The surface this nanobody covered on a bacterial arsenate reductase combined exposed strands, whose backbones could pair with a binder loop, with neighboring helices and loops bearing both hydrophobic and charged side chains. All structures, and every verdict on whether a mutation helped, hurt or left binding unchanged, were computed rather than measured.

Target sequence: MTCGKTREFLAQKGITAKTIIDARKERFGAEAALKLTEEVSEVIAAKGKKVVRFNLAKDKPSRDDLLAVLMGPSGNLRAPTLRKGKKLLVGFEPTAYAEVLG

Starting nanobody: EVQLVESGGGLVQPGGSLRLSCAASGFTISTYGMSWVRQAPGKGLEWIGRIFLSGDTIYNPSLKSLVTISRDNSKNTLYLQMNSLRAEDTATYYCARDSDIFVIEGGFLFGLAYWGQGTTVTVSS

A model of the two together, with the target as the first chain:
């Protein structure tokens, strides 16, 4: 699944997540996901074969625009979601990962 | 050098309250997401909650009624208020700062780059 691809990509770049917390007890719902976007300047989301990008200051996406790319069918934040600095990558898309992680 | 020092732990009776502190140095606490995590003896790490740059918080749903996370930016200090403590709340409590890169997967996962040494809370009559 895409989660394994994220860890594999990070390993290839020599990047190891320091902490893996038991996520089975925790859900990143719509409100938490939106709060996370307030900490970044750009959202880059894999949507099918396409990549949707929001520059939050310039594009000023609505709440619904953001939720459409952030949330999965379960009503929780899509997995995987990665943050580096001020960029939030939603879903696994290898070109976007390479661009952001360098 | 980034450092986090937890304090305020100790022995408390069931039903009691305790406020833990996490003094941060080497960075400004309001510029990173911060979390509290605990580990009961012989158990894995359990995430308690996170404070966002905005000051808003999210909590582990099973602990939400018992805990409040706050910070004092002028003291560069994070707090965990715990109420109605129970024996199962006996644990070592850690504060942690977000990494520059973290991954959220399978619900709720964070990359936490820097951890304190922890402060121990024992709830016993």
């Amino acid at each position: 699944m895409t989660c394994g691809k994220t860890r594999e990509f990070l390993a290839q770049k020599g990047i190891t997540a320091k902490t893996i917390i038991d996520a089975r007890k925790e859900r990143f719902g719509a409100e938490a996901a939106l709060k996370l976007t307030e900490e970044v300047s750009e959202v880059i989301a894999a949507k099918g074969k396409k990549v949707v990008r929001f520059n939050l200051a310039k594009d000023k996406p609505s709440r619904d625009d953001l939720l459409a790319v952030l949330m999965g069918p379960s009503g929780n934040l899509r997995a995987p979601t990665l943050r580096k600095g001020k960029k939030l990558l939603v879903g696994f898309e290898p070109t976007a990962y390479a661009e952001v992680l360098g | 050098e980034v450092q986090l020092v937890e304090s305020g732990g100790g022995l408390v009776q069931p039903g009691g309250s305790l406020r833990l502190s996490c003094a941060a140095s080497g960075f400004t606490i309001s510029t990173y997401g911060m979390s509290w995590v605990r580990q009961a003896p012989g158990k894995g790490l359990e995430w308690i909650g996170r404070i966002f740059l905005s000051g808003d918080t999210i909590y582990n749903p099973s602990l939400k009624s018992l805990v409040t996370i706050s910070r004092d930016n002028s003291k560069n200090t994070l707090y965990l208020q715990m109420n109605s403590l129970r024996a199962e709340d006996t644990a070592t409590y850690y504060c942690a700062r977000d990494s520059d890169i973290f991954v959220i997967e399978g619900g709720f996962l964070f990359g936490l780059a820097y951890w304190g040494q922890g402060t121990t809370v024992t709830v016993s009559s």

Numbering is sequential along each chain, with no antibody scheme applied. In the starting model, CDR2 lay against target K35, L36 and E39, while CDR3 paired with the backbone of target T81, R83 and G85. Each variant was made from, and compared with, the best design so far, called the working design.

## Variant 1: CDR2 and CDR3

With F52Q+E105M+G106I+L112Y, the modelled interface deteriorated. Binder F52 had rested against target K35 and L36, E105 against C3, and L112 against T19 and I21, while G106 only grazed the surface. The variant could not be placed reliably, so its new contacts were unknown, and no single mutation could be blamed.

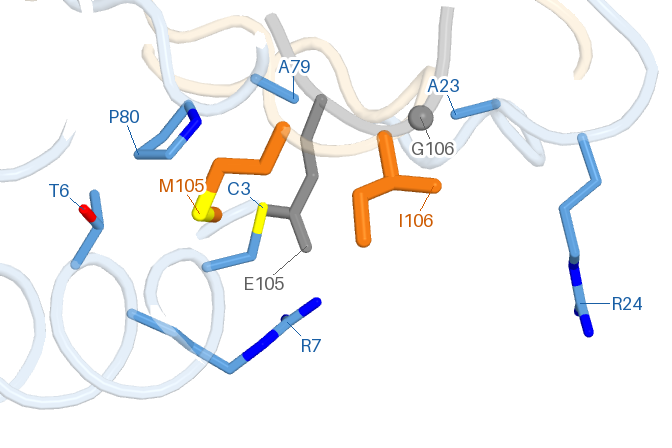
E105M+G106I near target C3, R24 and A79, with old side chains in gray, new ones in orange and target residues in blue. Dashes in these pictures mark polar contacts in a single prediction; the discussion ignores those that don't recur across predictions.

## Variant 2: position 109

L109V, in CDR3, was computed to be favorable and became the working design. Leucine had only brushed target I20, I21 and A23, whereas valine formed a backbone hydrogen bond with I21. The smaller, β-branched side chain may have let the loop settle more easily against that strand.

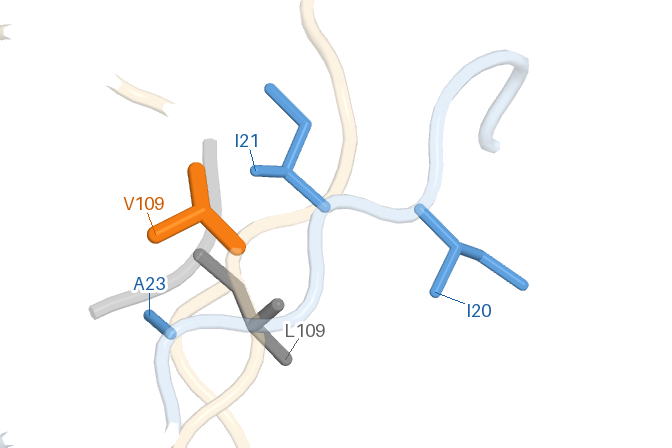
L109V beside target I20, I21 and A23.

## Variant 3: CDR2 and CDR3

R50L+F102E+I104Q+G107M was expected to be a far weaker binder. Binder R50 had formed a salt bridge with target E39, while F102, I104 and G107 had paired with the backbones of target R83, T81 and A23, respectively. No dependable binding mode emerged afterward. Losing the charge pair and making hydrophobic strand residues polar were plausible causes, but their effects could not be separated here.

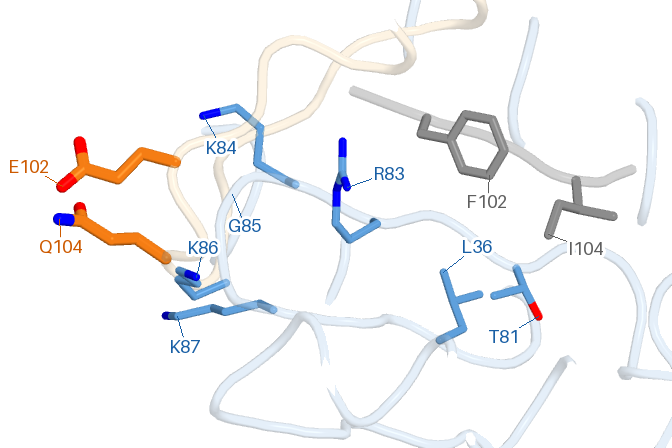
F102E+I104Q laid onto the earlier design's pose, near target L36, T81 and R83.

## Variant 4: position 105

E105F, in CDR3, was computed to be unfavorable. Glutamate had touched target C3 and P80. Phenylalanine kept those contacts and added T6 and R7, but binder F110 lost its own contact with target R7. The new ring may have displaced a useful neighbor, which would explain why touching more of the target did not help.

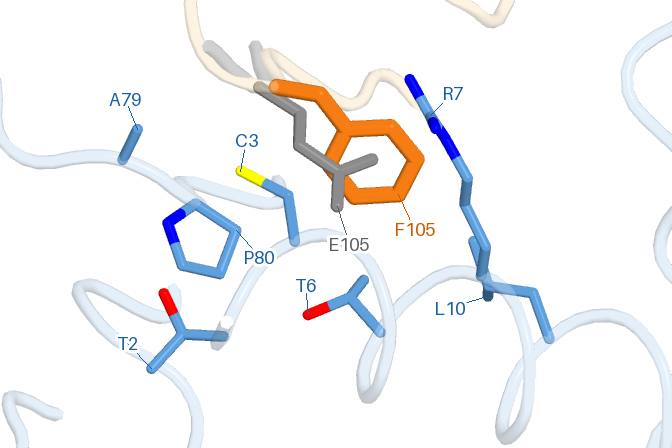
E105F among target C3, T6, R7 and P80.

## Variant 5: position 109

The modelled interface deteriorated with V109F, so valine stayed. Phenylalanine retained the backbone bond to target I21 and added packing against A23 and F28. These contacts did not explain the decline.

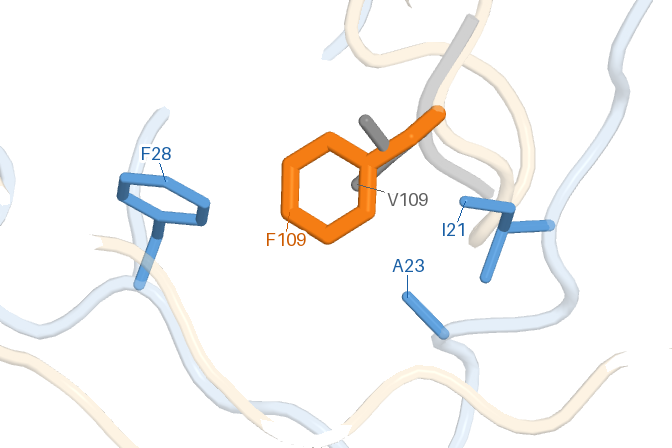
V109F next to target I21, A23 and F28.

## Variant 6: hydrophobic swaps

L53F+F102W+F108I+V109F was expected to be a stronger binder, and the whole set was carried forward. In CDR2, F53 kept leucine's contacts with target E39. In CDR3, W102 held on to target R83 and also reached L36, I108 only skimmed target D22 where F108 had packed, and F109 had no persistent contact. Binder D98 and S99 lost their polar links to target R83.

The larger ring at 102 plausibly filled the space toward target L36, though this variant alone could not assign credit. Notably, the set included V109F, which had been unfavorable by itself.

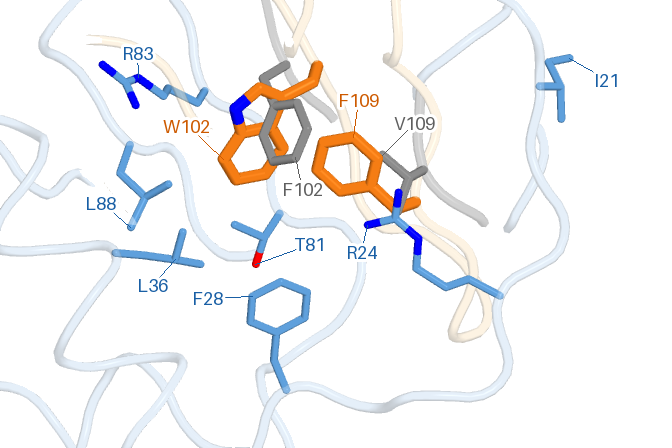
F102W+V109F with target I21, F28, L36 and R83.

## Variant 7: position 101

I101D, in CDR3, was computed to be roughly neutral and was not kept. Isoleucine had lain against target L82 and K84. Aspartate instead touched F9, K13 and K84, forming a salt bridge with K13 and a hydrogen bond to the G85 backbone, while other loop contacts shifted. The polar gains may have offset the loss of hydrophobic packing.

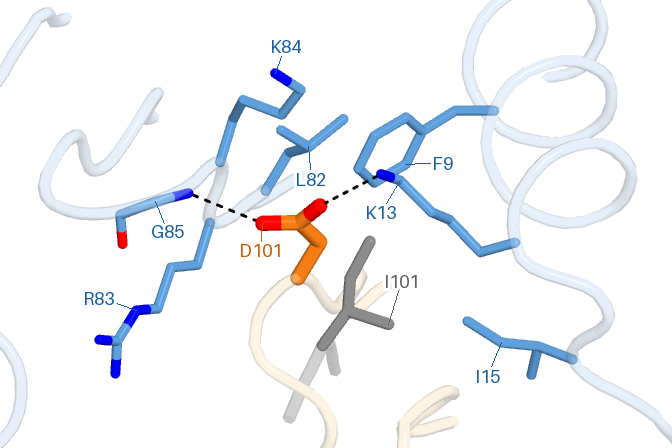
I101D near target F9, K13, K84 and G85.

## Variant 8: position 98

With D98E, near the start of CDR3, the modelled interface improved, and the mutation joined the working design. Neither aspartate nor glutamate contacted the target consistently in this background, so the contacts offered no explanation. An indirect effect on loop shape was possible.

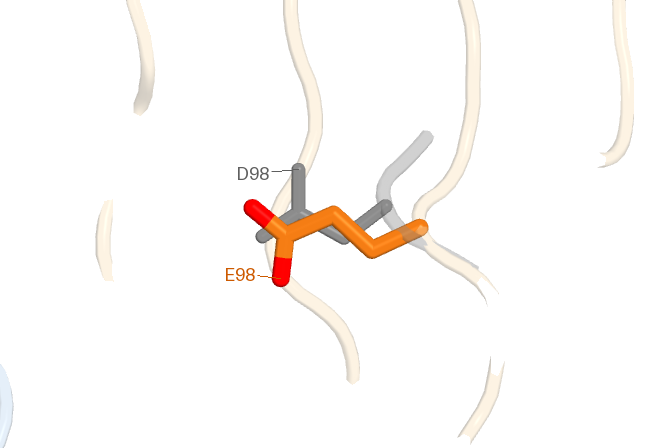
D98E, with no target residue close enough to be drawn.

## Variant 9: position 109

F109D was expected to be a weaker binder. In the current working design, F109 formed the backbone bond with target I21, whereas aspartate merely brushed I20. Binder E105, G107 and F110 also lost contacts with target G4, R24 and I20, respectively. A charge at this position seemed to unsettle the surrounding loop.

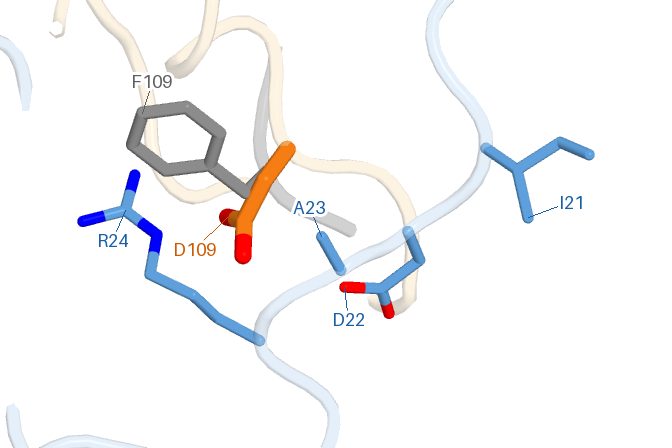
F109D alongside target I21, D22, A23 and R24.

## Variant 10: position 102

The reversion W102F was computed to be unfavorable. Phenylalanine kept the backbone bond with target R83 but gave up tryptophan's packing against L36, T81 and R83. New polar links from binder E98 and S99 to target R83 did not make up the difference. This isolated tryptophan's advantage in the working design, probably a result of its broader ring covering both helix and strand.

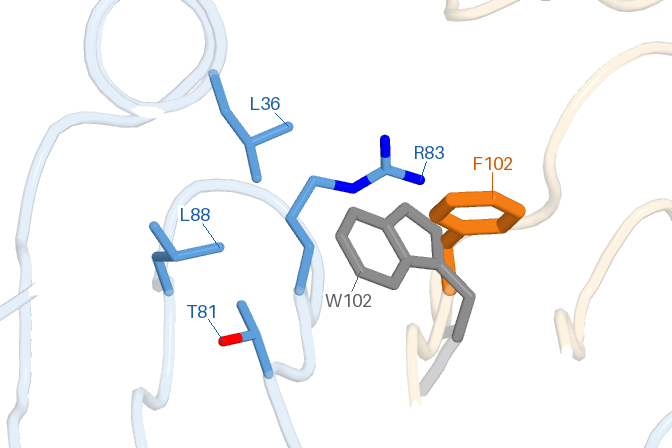
W102F facing target L36, T81, R83 and L88.

## Variant 11: position 110

F110Y, in CDR3, left the modelled interface about as good as before and was not adopted. The ring traded target R7 and I20 for L10, and binder E105 lost its hydrogen bond to the target G4 backbone. The added hydroxyl was apparently accommodated with no net benefit.

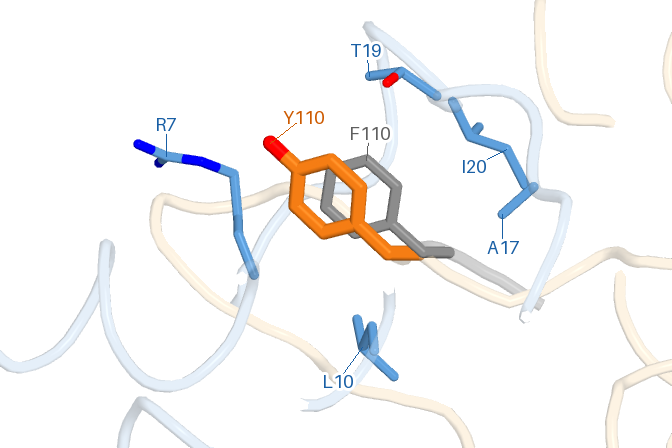
F110Y near target R7, L10 and I20.

## Variant 12: position 101

I101L was expected to bind about equally well, and isoleucine stayed. Leucine preserved the contacts with the target's I15, K84 and L101 and added L82. Binder D100 gained a salt bridge with target K84, while G107 lost its backbone bond to target R24. Together with I101D, this suggested a tolerant position.

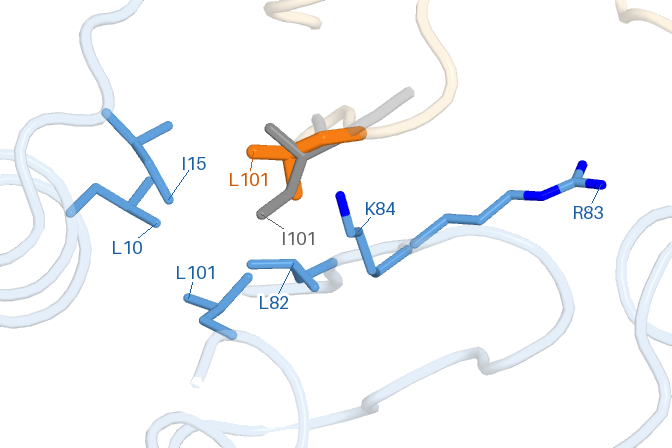
Binder I101L among the target's I15, L82, K84 and L101.

## Variant 13: position 108

The CDR3 mutation I108L was computed to make little difference and was not retained. Both side chains rested against target I20, suggesting that this contact was insensitive to where the side chain branched.

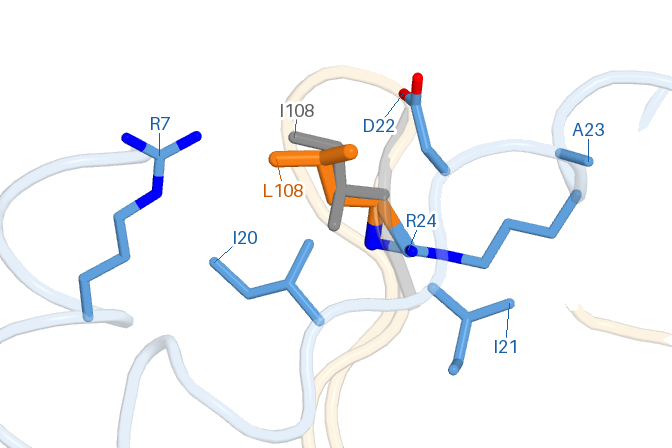
I108L beside target I20, I21 and D22.

## Variant 14: position 52

With F52K, in CDR2, the modelled interface deteriorated sharply. Phenylalanine had spread across target A32, K35, L36 and E39, and the lysine variant had no trustworthy placement. Lysine could in principle have paired with E39, but it probably could not replace a flat, nonpolar ring on this helix, and target K35 may have repelled it.

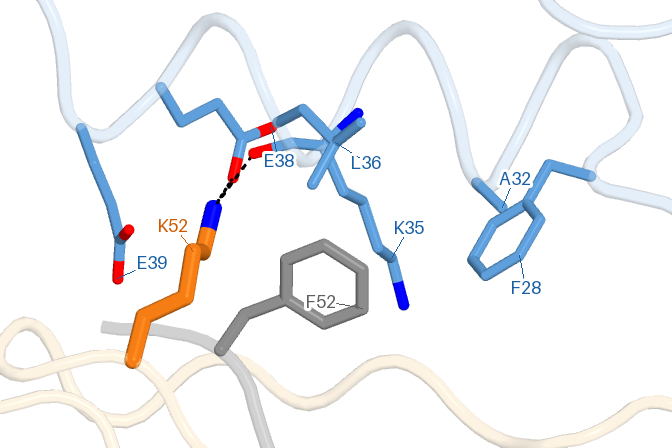
F52K by target A32, K35, L36 and E39.

## Variant 15: position 50

R50H, also in CDR2, was expected to be a much weaker binder. Arginine had formed the salt bridge with target E39, despite the like charge of target R83 nearby. With histidine, the complex could not be modelled with confidence. Being shorter and mostly uncharged, histidine was presumably unable to maintain the bridge.

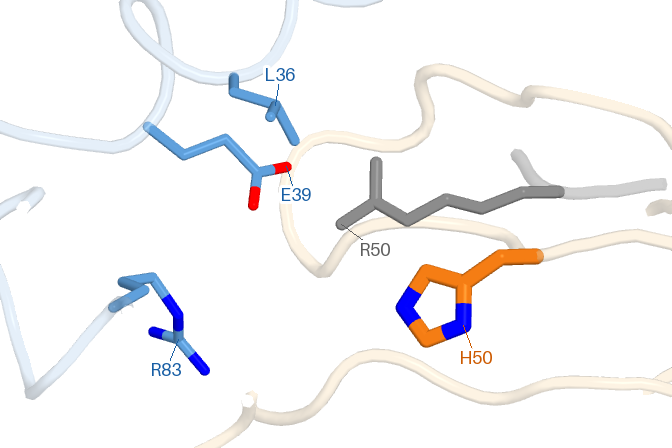
R50H near target L36, E39 and R83.

## Variant 16: position 50

R50G was computed to be strongly unfavorable. It removed the side chain that had reached target E39, and the binding geometry became uncertain. As with histidine, any relief from repulsion by target R83 appeared to be far outweighed by the loss of arginine's reach and charge.

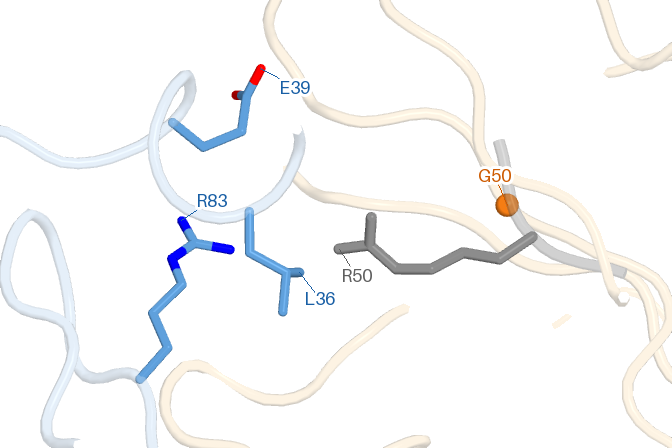
R50G with target L36, E39 and R83.

## What the predictions favored

The best design overall was variant 8, which differed from the start by L53F+D98E+F102W+F108I+L109F. It was expected to be a far stronger binder than the starting nanobody, and its interface was predicted with confidence.

Final sequence: EVQLVESGGGLVQPGGSLRLSCAASGFTISTYGMSWVRQAPGKGLEWIGRIFFSGDTIYNPSLKSLVTISRDNSKNTLYLQMNSLRAEDTATYYCARESDIWVIEGGIFFGLAYWGQGTTVTVSS

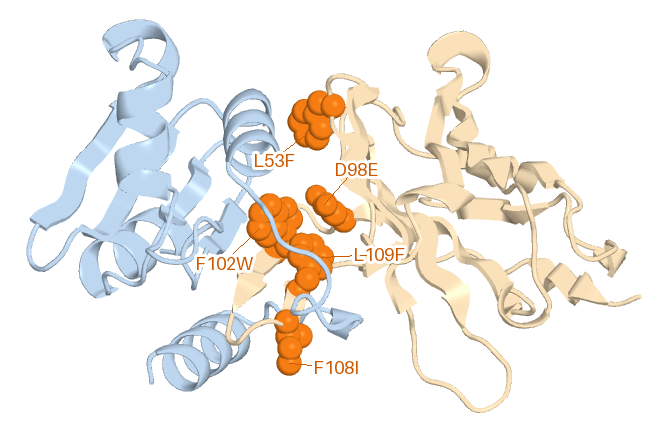
The whole final complex, with the target in pale blue, the binder in pale orange and side chains that differ from the start as orange spheres.

Against the target helix from A32 to E39, the predictions favored arginine at binder position 50 to pair with E39, and an aromatic ring at 52 to cover the helix face. In CDR3 they favored tryptophan over phenylalanine at 102, spanning target L36, T81 and R83. That ring belonged to a largely hydrophobic loop whose backbone paired with target R83 and T81 through positions 102 and 104, and with target I21, A23 and R24 through 107 and 109.

Binder position 109 was best kept nonpolar, although the choice depended on context: valine was preferred as a single mutation, and phenylalanine entered only as part of a set. Glutamate was favored over aspartate at 98 for no visible reason, while 101, 108 and 110 tolerated the substitutions tried. The predictions argued against phenylalanine at 105, aspartate at 109 and, most strongly among single mutations, lysine at 52 or the loss of arginine at 50.